Interviewer: The target is the IIA component of a glucose-subfamily PTS system from Bacillota: MFNFFKKKEELKNNIVVNDDAIVAIADGQLIDVTTVPDPVFAEKMMGDSVAFTYDGDKVVLCSPANGELSVLFPTGHAFGITTKRGVELLVHCGVNTVEANGDGFTVLSKKQGDSVKAGDPIVEVDLKKLRAKYNMSTMLVVTNANAQTIQFIEPTTVKLGQSIIK

The starting nanobody, numbered sequentially along its chain, is: QVQLQESGGGLVQAGGSLRLSCAASGNSFELNALGWYRQAPGKEREFVAAINRKGLTFYADSVKGRFTISRDNAKNTVYLQMNSLKPEDTAVYYCASYILRYWGQGTQVTVSS

The two are predicted to dock like this:
Amino acid sequence: MFNFFKKKEELKNNIVVNDDAIVAIADGQLIDVTTVPDPVFAEKMMGDSVAFTYDGDKVVLCSPANGELSVLFPTGHAFGITTKRGVELLVHCGVNTVEANGDGFTVLSKKQGDSVKAGDPIVEVDLKKLRAKYNMSTMLVVTNANAQTIQFIEPTTVKLGQSIIK
Amino acid sequence: QVQLQESGGGLVQAGGSLRLSCAASGNSFELNALGWYRQAPGKEREFVAAINRKGLTFYADSVKGRFTISRDNAKNTVYLQMNSLKPEDTAVYYCASYILRYWGQGTQVTVSS
Repeated sequence: MFNFFKKKEELKNNIVVNDDAIVAIADGQLIDVTTVPDPVFAEKMMGDSVAFTYDGDKVVLCSPANGELSVLFPTGHAFGITTKRGVELLVHCGVNTVEANGDGFTVLSKKQGDSVKAGDPIVEVDLKKLRAKYNMSTMLVVTNANAQTIQFIEPTTVKLGQSIIK
Repeated sequence: QVQLQESGGGLVQAGGSLRLSCAASGNSFELNALGWYRQAPGKEREFVAAINRKGLTFYADSVKGRFTISRDNAKNTVYLQMNSLKPEDTAVYYCASYILRYWGQGTQVTVSS
């Protein structure tokens, strides 16, 4: 009996993907970012991107890739992942949600600078509270493709850890 | 954490030109989409132009064809070349980081008729 190895099998969400993978950050709907009511995101001013919507009163947003949590906004509304290939990914939860000043966002156990795996929980979002004031579409933006070819799949229902690139 | 400092404003006659500069510092996410807003007295702040790290540009309709935004990534500096200036362009011009919704102190542009 090798019980002393149980810690490795207690990985959250139990998702194992290669270092090139970019995956859905929660269960939900992948949608065309051009439908988001914010020209910064809808016109892709920061890079190629997709958006997600979620049902329910809460959601946990997870890392879309293996890499480093290179930026974690203290308000919890956005975070950045730098992949092992040097691709920079921004996850921005909601439109204008920096104005919530952290209300409705709970930063979980990961901190800025931490190593992350795809599917690692980053922030819990109180959608019921935030929908009272904000459009809660979440944007996943490739802010630096680092010379990689990244093509997103077409809009569809997705599950946490499902690949969202072709 | 992001720092934005505008310069280059001034008084100019209608039809003239000015070039604004914005020196920026911050991490790569904060510096990705930079640009300019402006605010005339008694009016709301309005979008003027933006540029991303790859050089893709975006303009308000009111300035398209007259203003050109550019950036020097090595210097982390964004420029706004303003040609064919009109009295309606009179405003305080703010450099902006779009992710943070953060502005600099602003630089005054005054276009006399």

What is the site like?

Designer: On the target, a loop bearing Met45 and Met46 lies beside Val40, Phe73 and a strand carrying Glu88 and Leu90. The binder meets the methionines mainly through CDR1 and CDR2, and places Phe29 against the strand. Every structure and outcome here comes from computation, with nothing measured experimentally.

Interviewer: The first step changes the binder by Phe58Leu + Ile99Leu. Gain, loss or no change?

Designer: A predicted gain, and this becomes the parent, the best design so far. The pose shifts. In CDR2, Leu58 keeps the target's Met45 and adds Pro39 and Glu43. In CDR3, Leu99 keeps Met46 and Leu90 but loses Phe73. This step cannot divide the credit.

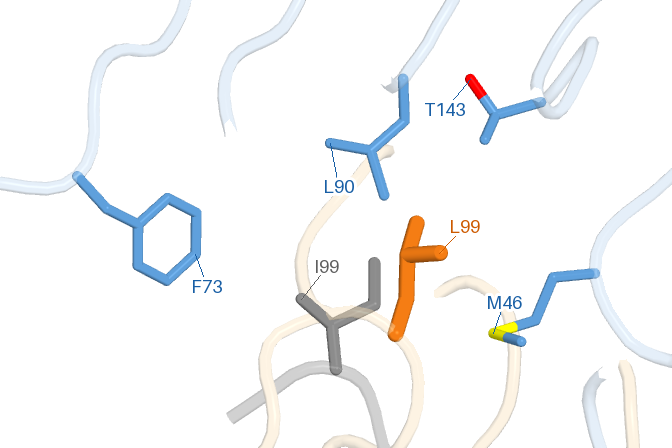
Ile99Leu, with the old side chain gray, the new one orange, and target residues Met46, Phe73, Leu90 and Thr143 blue. Here and below, any dashes link polar atoms that lie close in one sampled model; the text follows the consensus of the predictions, so the two can differ.

Interviewer: Evaluate the effect of Thr57Ile on affinity.

Designer: Predicted affinity decreases. Either side chain at this CDR2 position only grazes the target's Met45, so the added hydrophobic bulk finds no new partner. The contacts don't explain the loss.

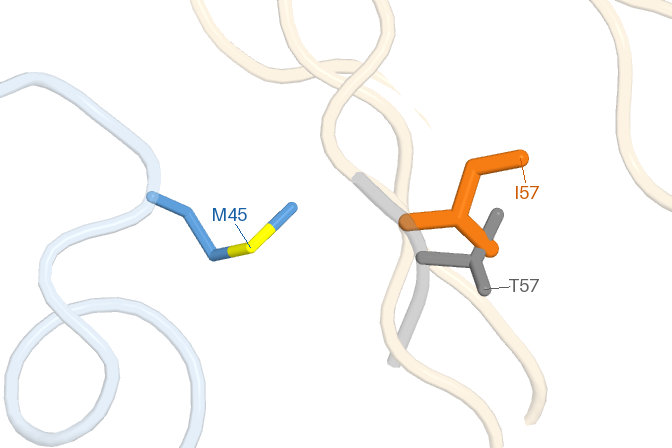
Thr57Ile beside target Met45.

Interviewer: Which binds more tightly, Thr57Gly + Tyr102Asn or the parent?

Designer: Neither; they look equivalent in the predictions, so the parent stays. Gly57 still skims the target's Met45, and CDR3 position 102 has no lasting contact before or after. Neither original side chain seems essential.

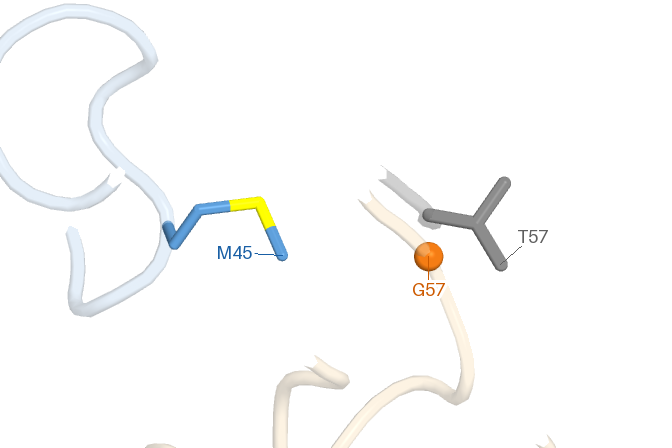
Thr57Gly near target Met45.

Interviewer: Would Leu100Ile hurt the binder's grip?

Designer: No, binding is expected to hold steady. Both isomers rest against the target's Phe73 from CDR3. Ile100 adds a backbone hydrogen bond to His77, but without clear benefit, and Leu100 is kept.

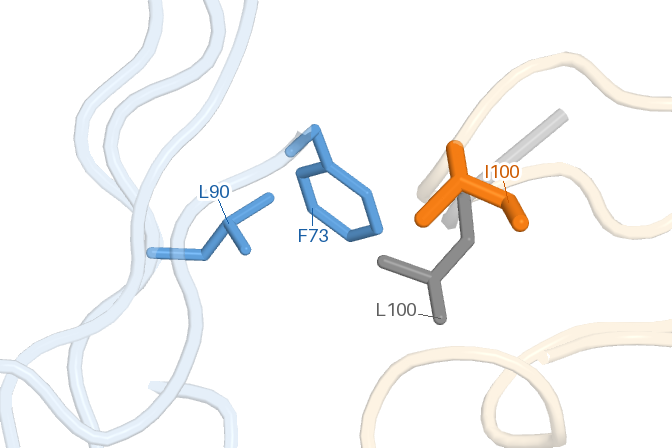
Leu100Ile with target Phe73 and Leu90.

Interviewer: Any binding penalty from Asn52Tyr?

Designer: Yes, a large predicted penalty. In CDR2, Asn52 lies against the target's Met45 and hydrogen-bonds to its backbone. With tyrosine, no reliable placement of the binder emerges. The ring is probably too big for so close an approach.

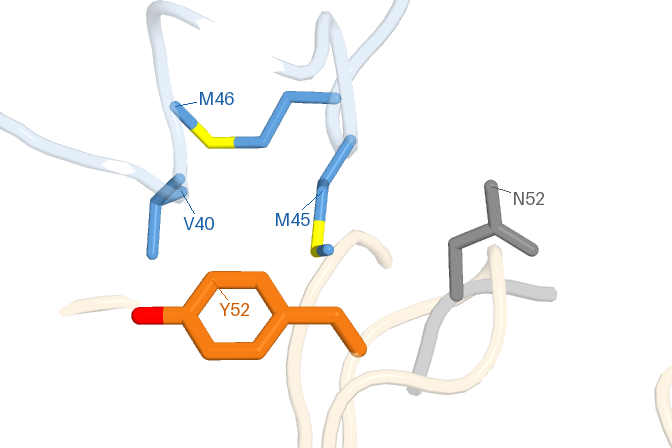
Asn52Tyr with target Val40, Met45 and Met46.

Interviewer: Help me understand how Ile51Met affects recognition.

Designer: Predicted recognition suffers. This CDR2 position is marginal to the target's Met45 either way, so the contacts give no clear reason. Branched isoleucine may support the loop better than flexible methionine.

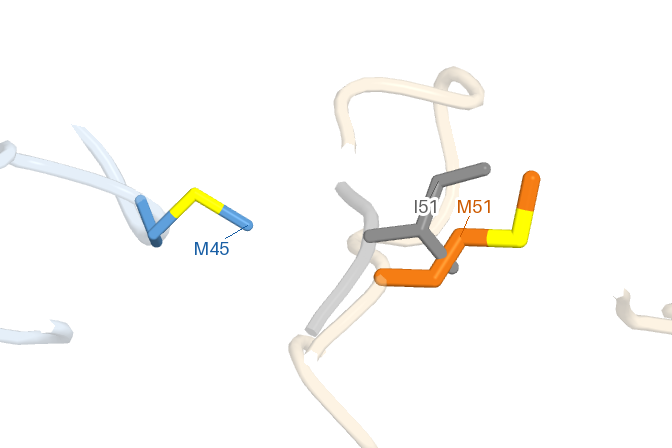
Ile51Met near target Met45.

Interviewer: Is Leu58Phe + Tyr98Ser a gain, a loss or no change?

Designer: A predicted loss. Phe58 touches the same target residues as leucine, while in CDR3 the small Ser98 gives up tyrosine's packing against Val40. The binder's Arg101 also loses its salt bridge to Asp38 and hydrogen bond to Asn96. Either change could be responsible.

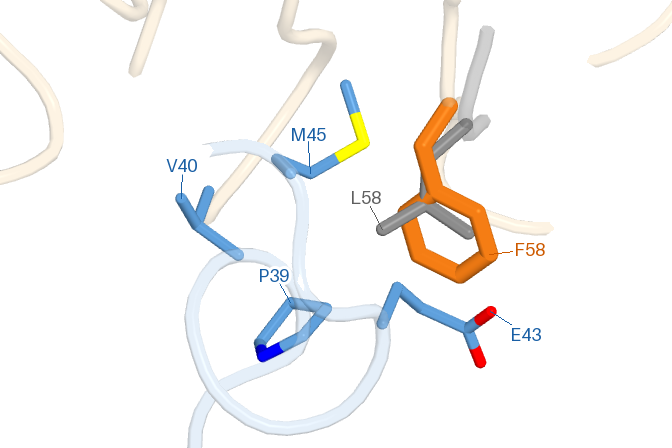
Leu58Phe with target Pro39, Val40, Glu43 and Met45.

Interviewer: What does Ala33Leu + Asn52Thr do to affinity?

Designer: Modelled affinity increases, making this the new parent. In a shifted pose, CDR1's Leu33 reaches the target's Val40 as well as Met46. Thr52 keeps the hydrogen bond to the Met45 backbone and nestles against both methionines. Extra nonpolar surface plausibly suits this greasy patch, though the changes act together here.

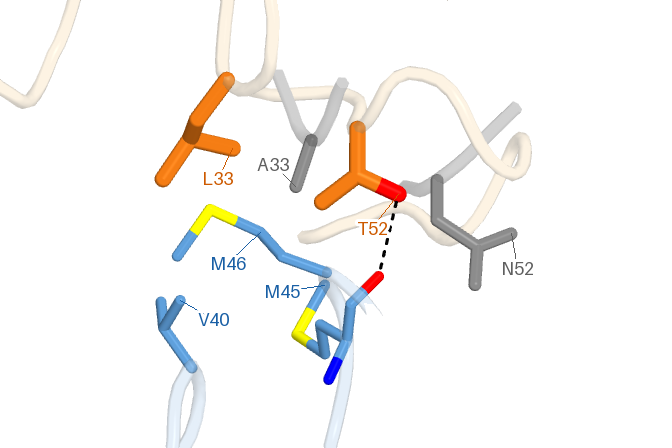
Asn52Thr + Ala33Leu with target Val40, Met45 and Met46.

Interviewer: Compare Leu100Pro + Arg101Gln with the parent. Which holds tighter?

Designer: The parent, by a wide predicted margin. Pro100 still meets the target's Phe73, and Gln101 trades packing against Val98 for hydrogen bonds to Asn96. But the binder moves, and its Ser28 and Phe29 both lose Glu88. Proline may distort CDR3, though arginine's removal could matter too.

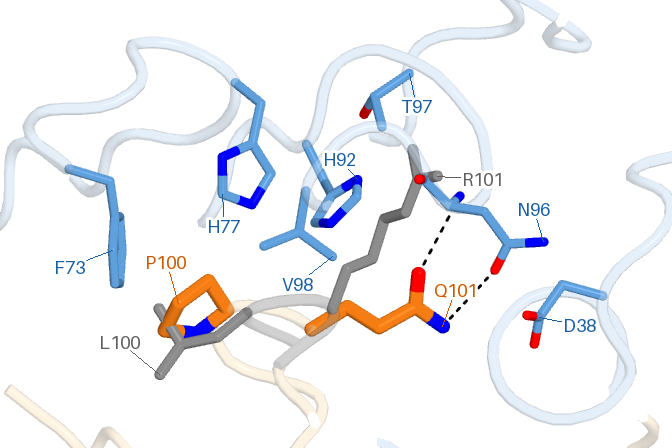
Arg101Gln + Leu100Pro near target Phe73, His77, Asn96 and Val98, with the old binder laid onto the new pose.

Interviewer: Would Leu58Phe alone hurt the grip?

Designer: Yes, it is expected to weaken binding. Both side chains contact the target's Met45, but with phenylalanine the binder's Thr52 loses Met46. The ring may subtly alter how CDR2 sits. Tested singly, leucine is preferred here.

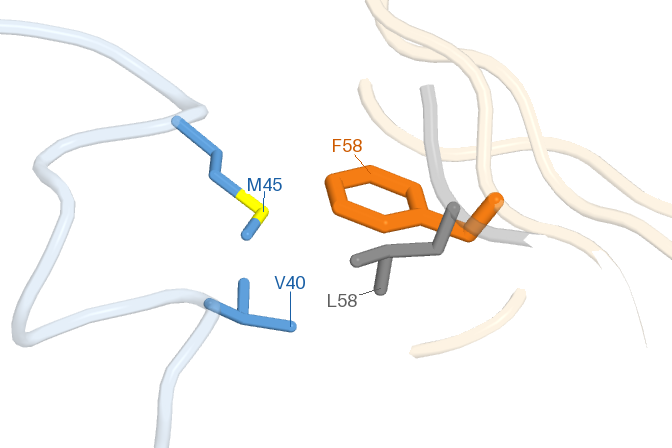
Leu58Phe with target Val40 and Met45.

Interviewer: Is there a penalty for Phe29Leu + Leu58Val?

Designer: Yes, a heavy one in the predictions. Phe29 spreads across the target's Ser70, Val71, Gly80, Glu88, Leu89 and Leu90. Leucine keeps just Val71 and Leu90 and picks up Thr143, while Val58 still meets Met45. Losing the broad, flat ring is the likelier cause, although it isn't isolated.

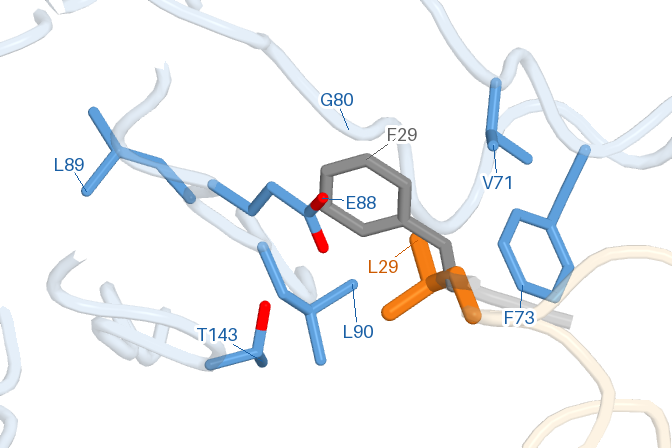
Phe29Leu with target Val71, Gly80, Glu88, Leu89, Leu90 and Thr143.

Interviewer: I wonder how Thr57Ser + Leu99Pro affects recognition.

Designer: It suffers, according to the predictions. Ser57 remains peripheral, while Pro99 keeps the target's Met46 and Leu90 but not Phe73, which Leu99 reaches in this parent. The pose shifts and CDR1 loses contacts with Glu88. Proline's shorter reach and rigid backbone make it my suspect.

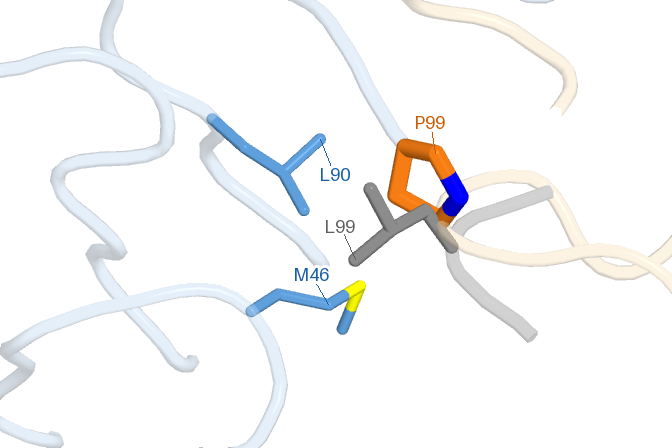
Leu99Pro with target Met46 and Leu90, the old binder overlaid on the new pose.

Interviewer: Thr52Arg + Thr57Ser: gain, loss or no change?

Designer: A large predicted loss. Arg52 still lies against both target methionines but forfeits the hydrogen bond to the Met45 backbone. Ser57 hardly engages. A long, charged side chain probably fits poorly in this close, nonpolar spot.

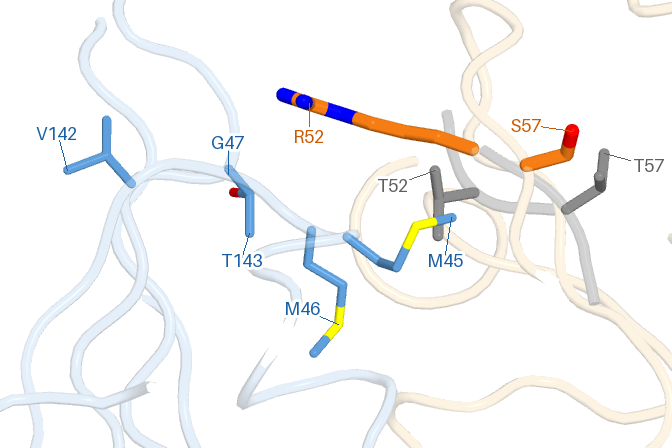
Thr52Arg + Thr57Ser with target Met45, Met46, Gly47, Val142 and Thr143.

Interviewer: Evaluate Tyr98Leu for its effect on affinity.

Designer: Predicted affinity increases, and this becomes the parent. By now Tyr98 only brushes the target's Asn96, and Leu98 only brushes Val98. The binder's Leu58 even loosens from Met45. The contacts don't account for the gain; leucine may suit the shape of CDR3.

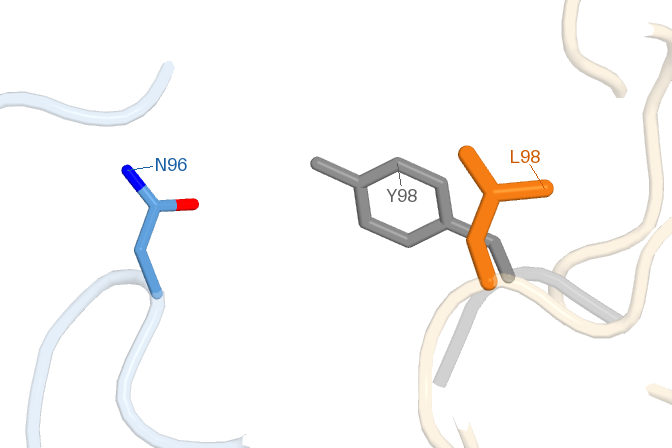
Tyr98Leu near target Asn96.

Interviewer: Which binds more tightly, Ser28Ile or the parent?

Designer: The parent is predicted to, by far. In CDR1, Ser28 hydrogen-bonds to the target's Glu88, whereas isoleucine can only lean against that charged residue. The pose shifts, Phe29 loses Ser70 and Glu88, and Thr52 loses its bond to Met45. The small hydroxyl seems to help position the whole binder.

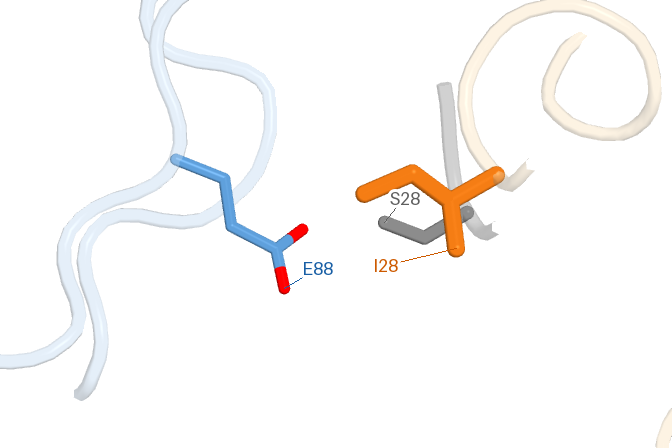
Ser28Ile beside target Glu88.

Interviewer: Would Leu56Arg + Leu58Phe hurt the binder's hold?

Designer: Yes, modelled binding weakens sharply. In CDR2, Arg56 exchanges leucine's packing against the target's Met45 for a hydrogen bond to the Lys44 backbone. Phe58 does contact Met45, but the binder moves and Ser28 loses Glu88. Phe58 was unfavorable on its own earlier, so arginine cannot take all the blame.

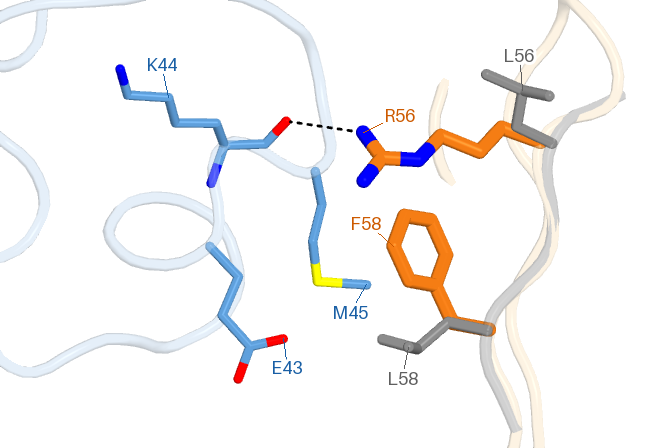
Leu56Arg + Leu58Phe with target Glu43, Lys44 and Met45, the old binder overlaid on the new pose.

Interviewer: Any penalty from Thr52Asn?

Designer: Yes, a large predicted one. Asparagine keeps the hydrogen bond to the target's Met45 backbone but loses the packing against both methionines. The pose shifts, and the binder's Leu99 loses Phe73 and His77. In this parent the bond alone seems insufficient, and threonine's methyl group probably completes the fit.

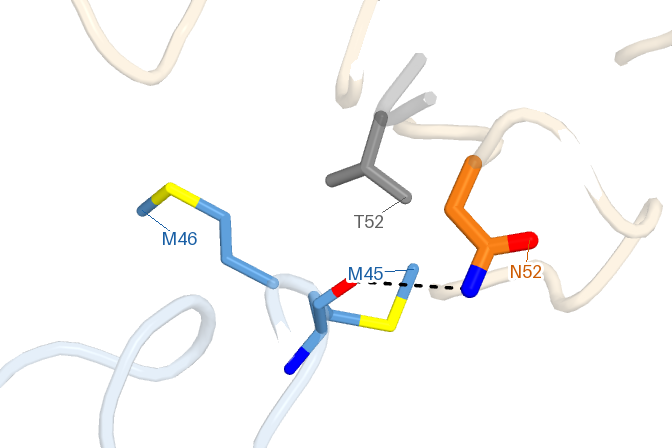
Thr52Asn with target Met45 and Met46.

Interviewer: Which design is best overall?

Designer: The one carrying Ala33Leu + Asn52Thr + Phe58Leu + Tyr98Leu + Ile99Leu. It is predicted to bind far better than the start, with a confidently modelled interface. Its sequence is: QVQLQESGGGLVQAGGSLRLSCAASGNSFELNLLGWYRQAPGKEREFVAAITRKGLTLYADSVKGRFTISRDNAKNTVYLQMNSLKPEDTAVYYCASLLLRYWGQGTQVTVSS

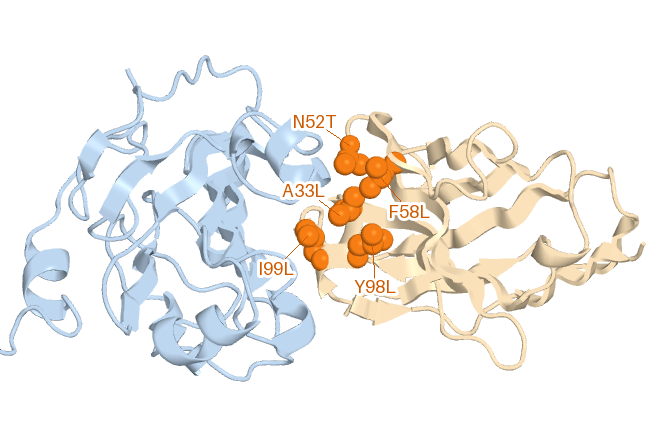
The final complex, target pale blue and binder pale orange, with side chains that differ from the start as orange spheres.

Interviewer: So what does this target want from a binder?

Designer: The predictions favor compact, mostly nonpolar side chains around the target's Val40, Met45 and Met46. Binder position 52 does best with threonine, which both packs and hydrogen-bonds to the backbone, supported by leucines at 33 and 56.

On the target's strands, they favor a broad aromatic ring at binder position 29, with Ser28 hydrogen-bonding to Glu88. Arg53 forms a salt bridge there too, though it is never varied. In CDR3, Leu99 and a leucine or isoleucine at 100 cover the target's Phe73, while Arg101 lies against Val98 and Glu99. Leucine also beats the original aromatics at 58 and 98, despite little final contact.

They disfavor large residues at 52, replacing Ser28 with isoleucine, and the changes Ile51Met and Thr57Ile. Proline at 99 or 100, leucine at 29 and arginine at 56 also look risky, though each appears only alongside another change. New hydrogen bonds do not rescue designs whose pose slips away from Glu88.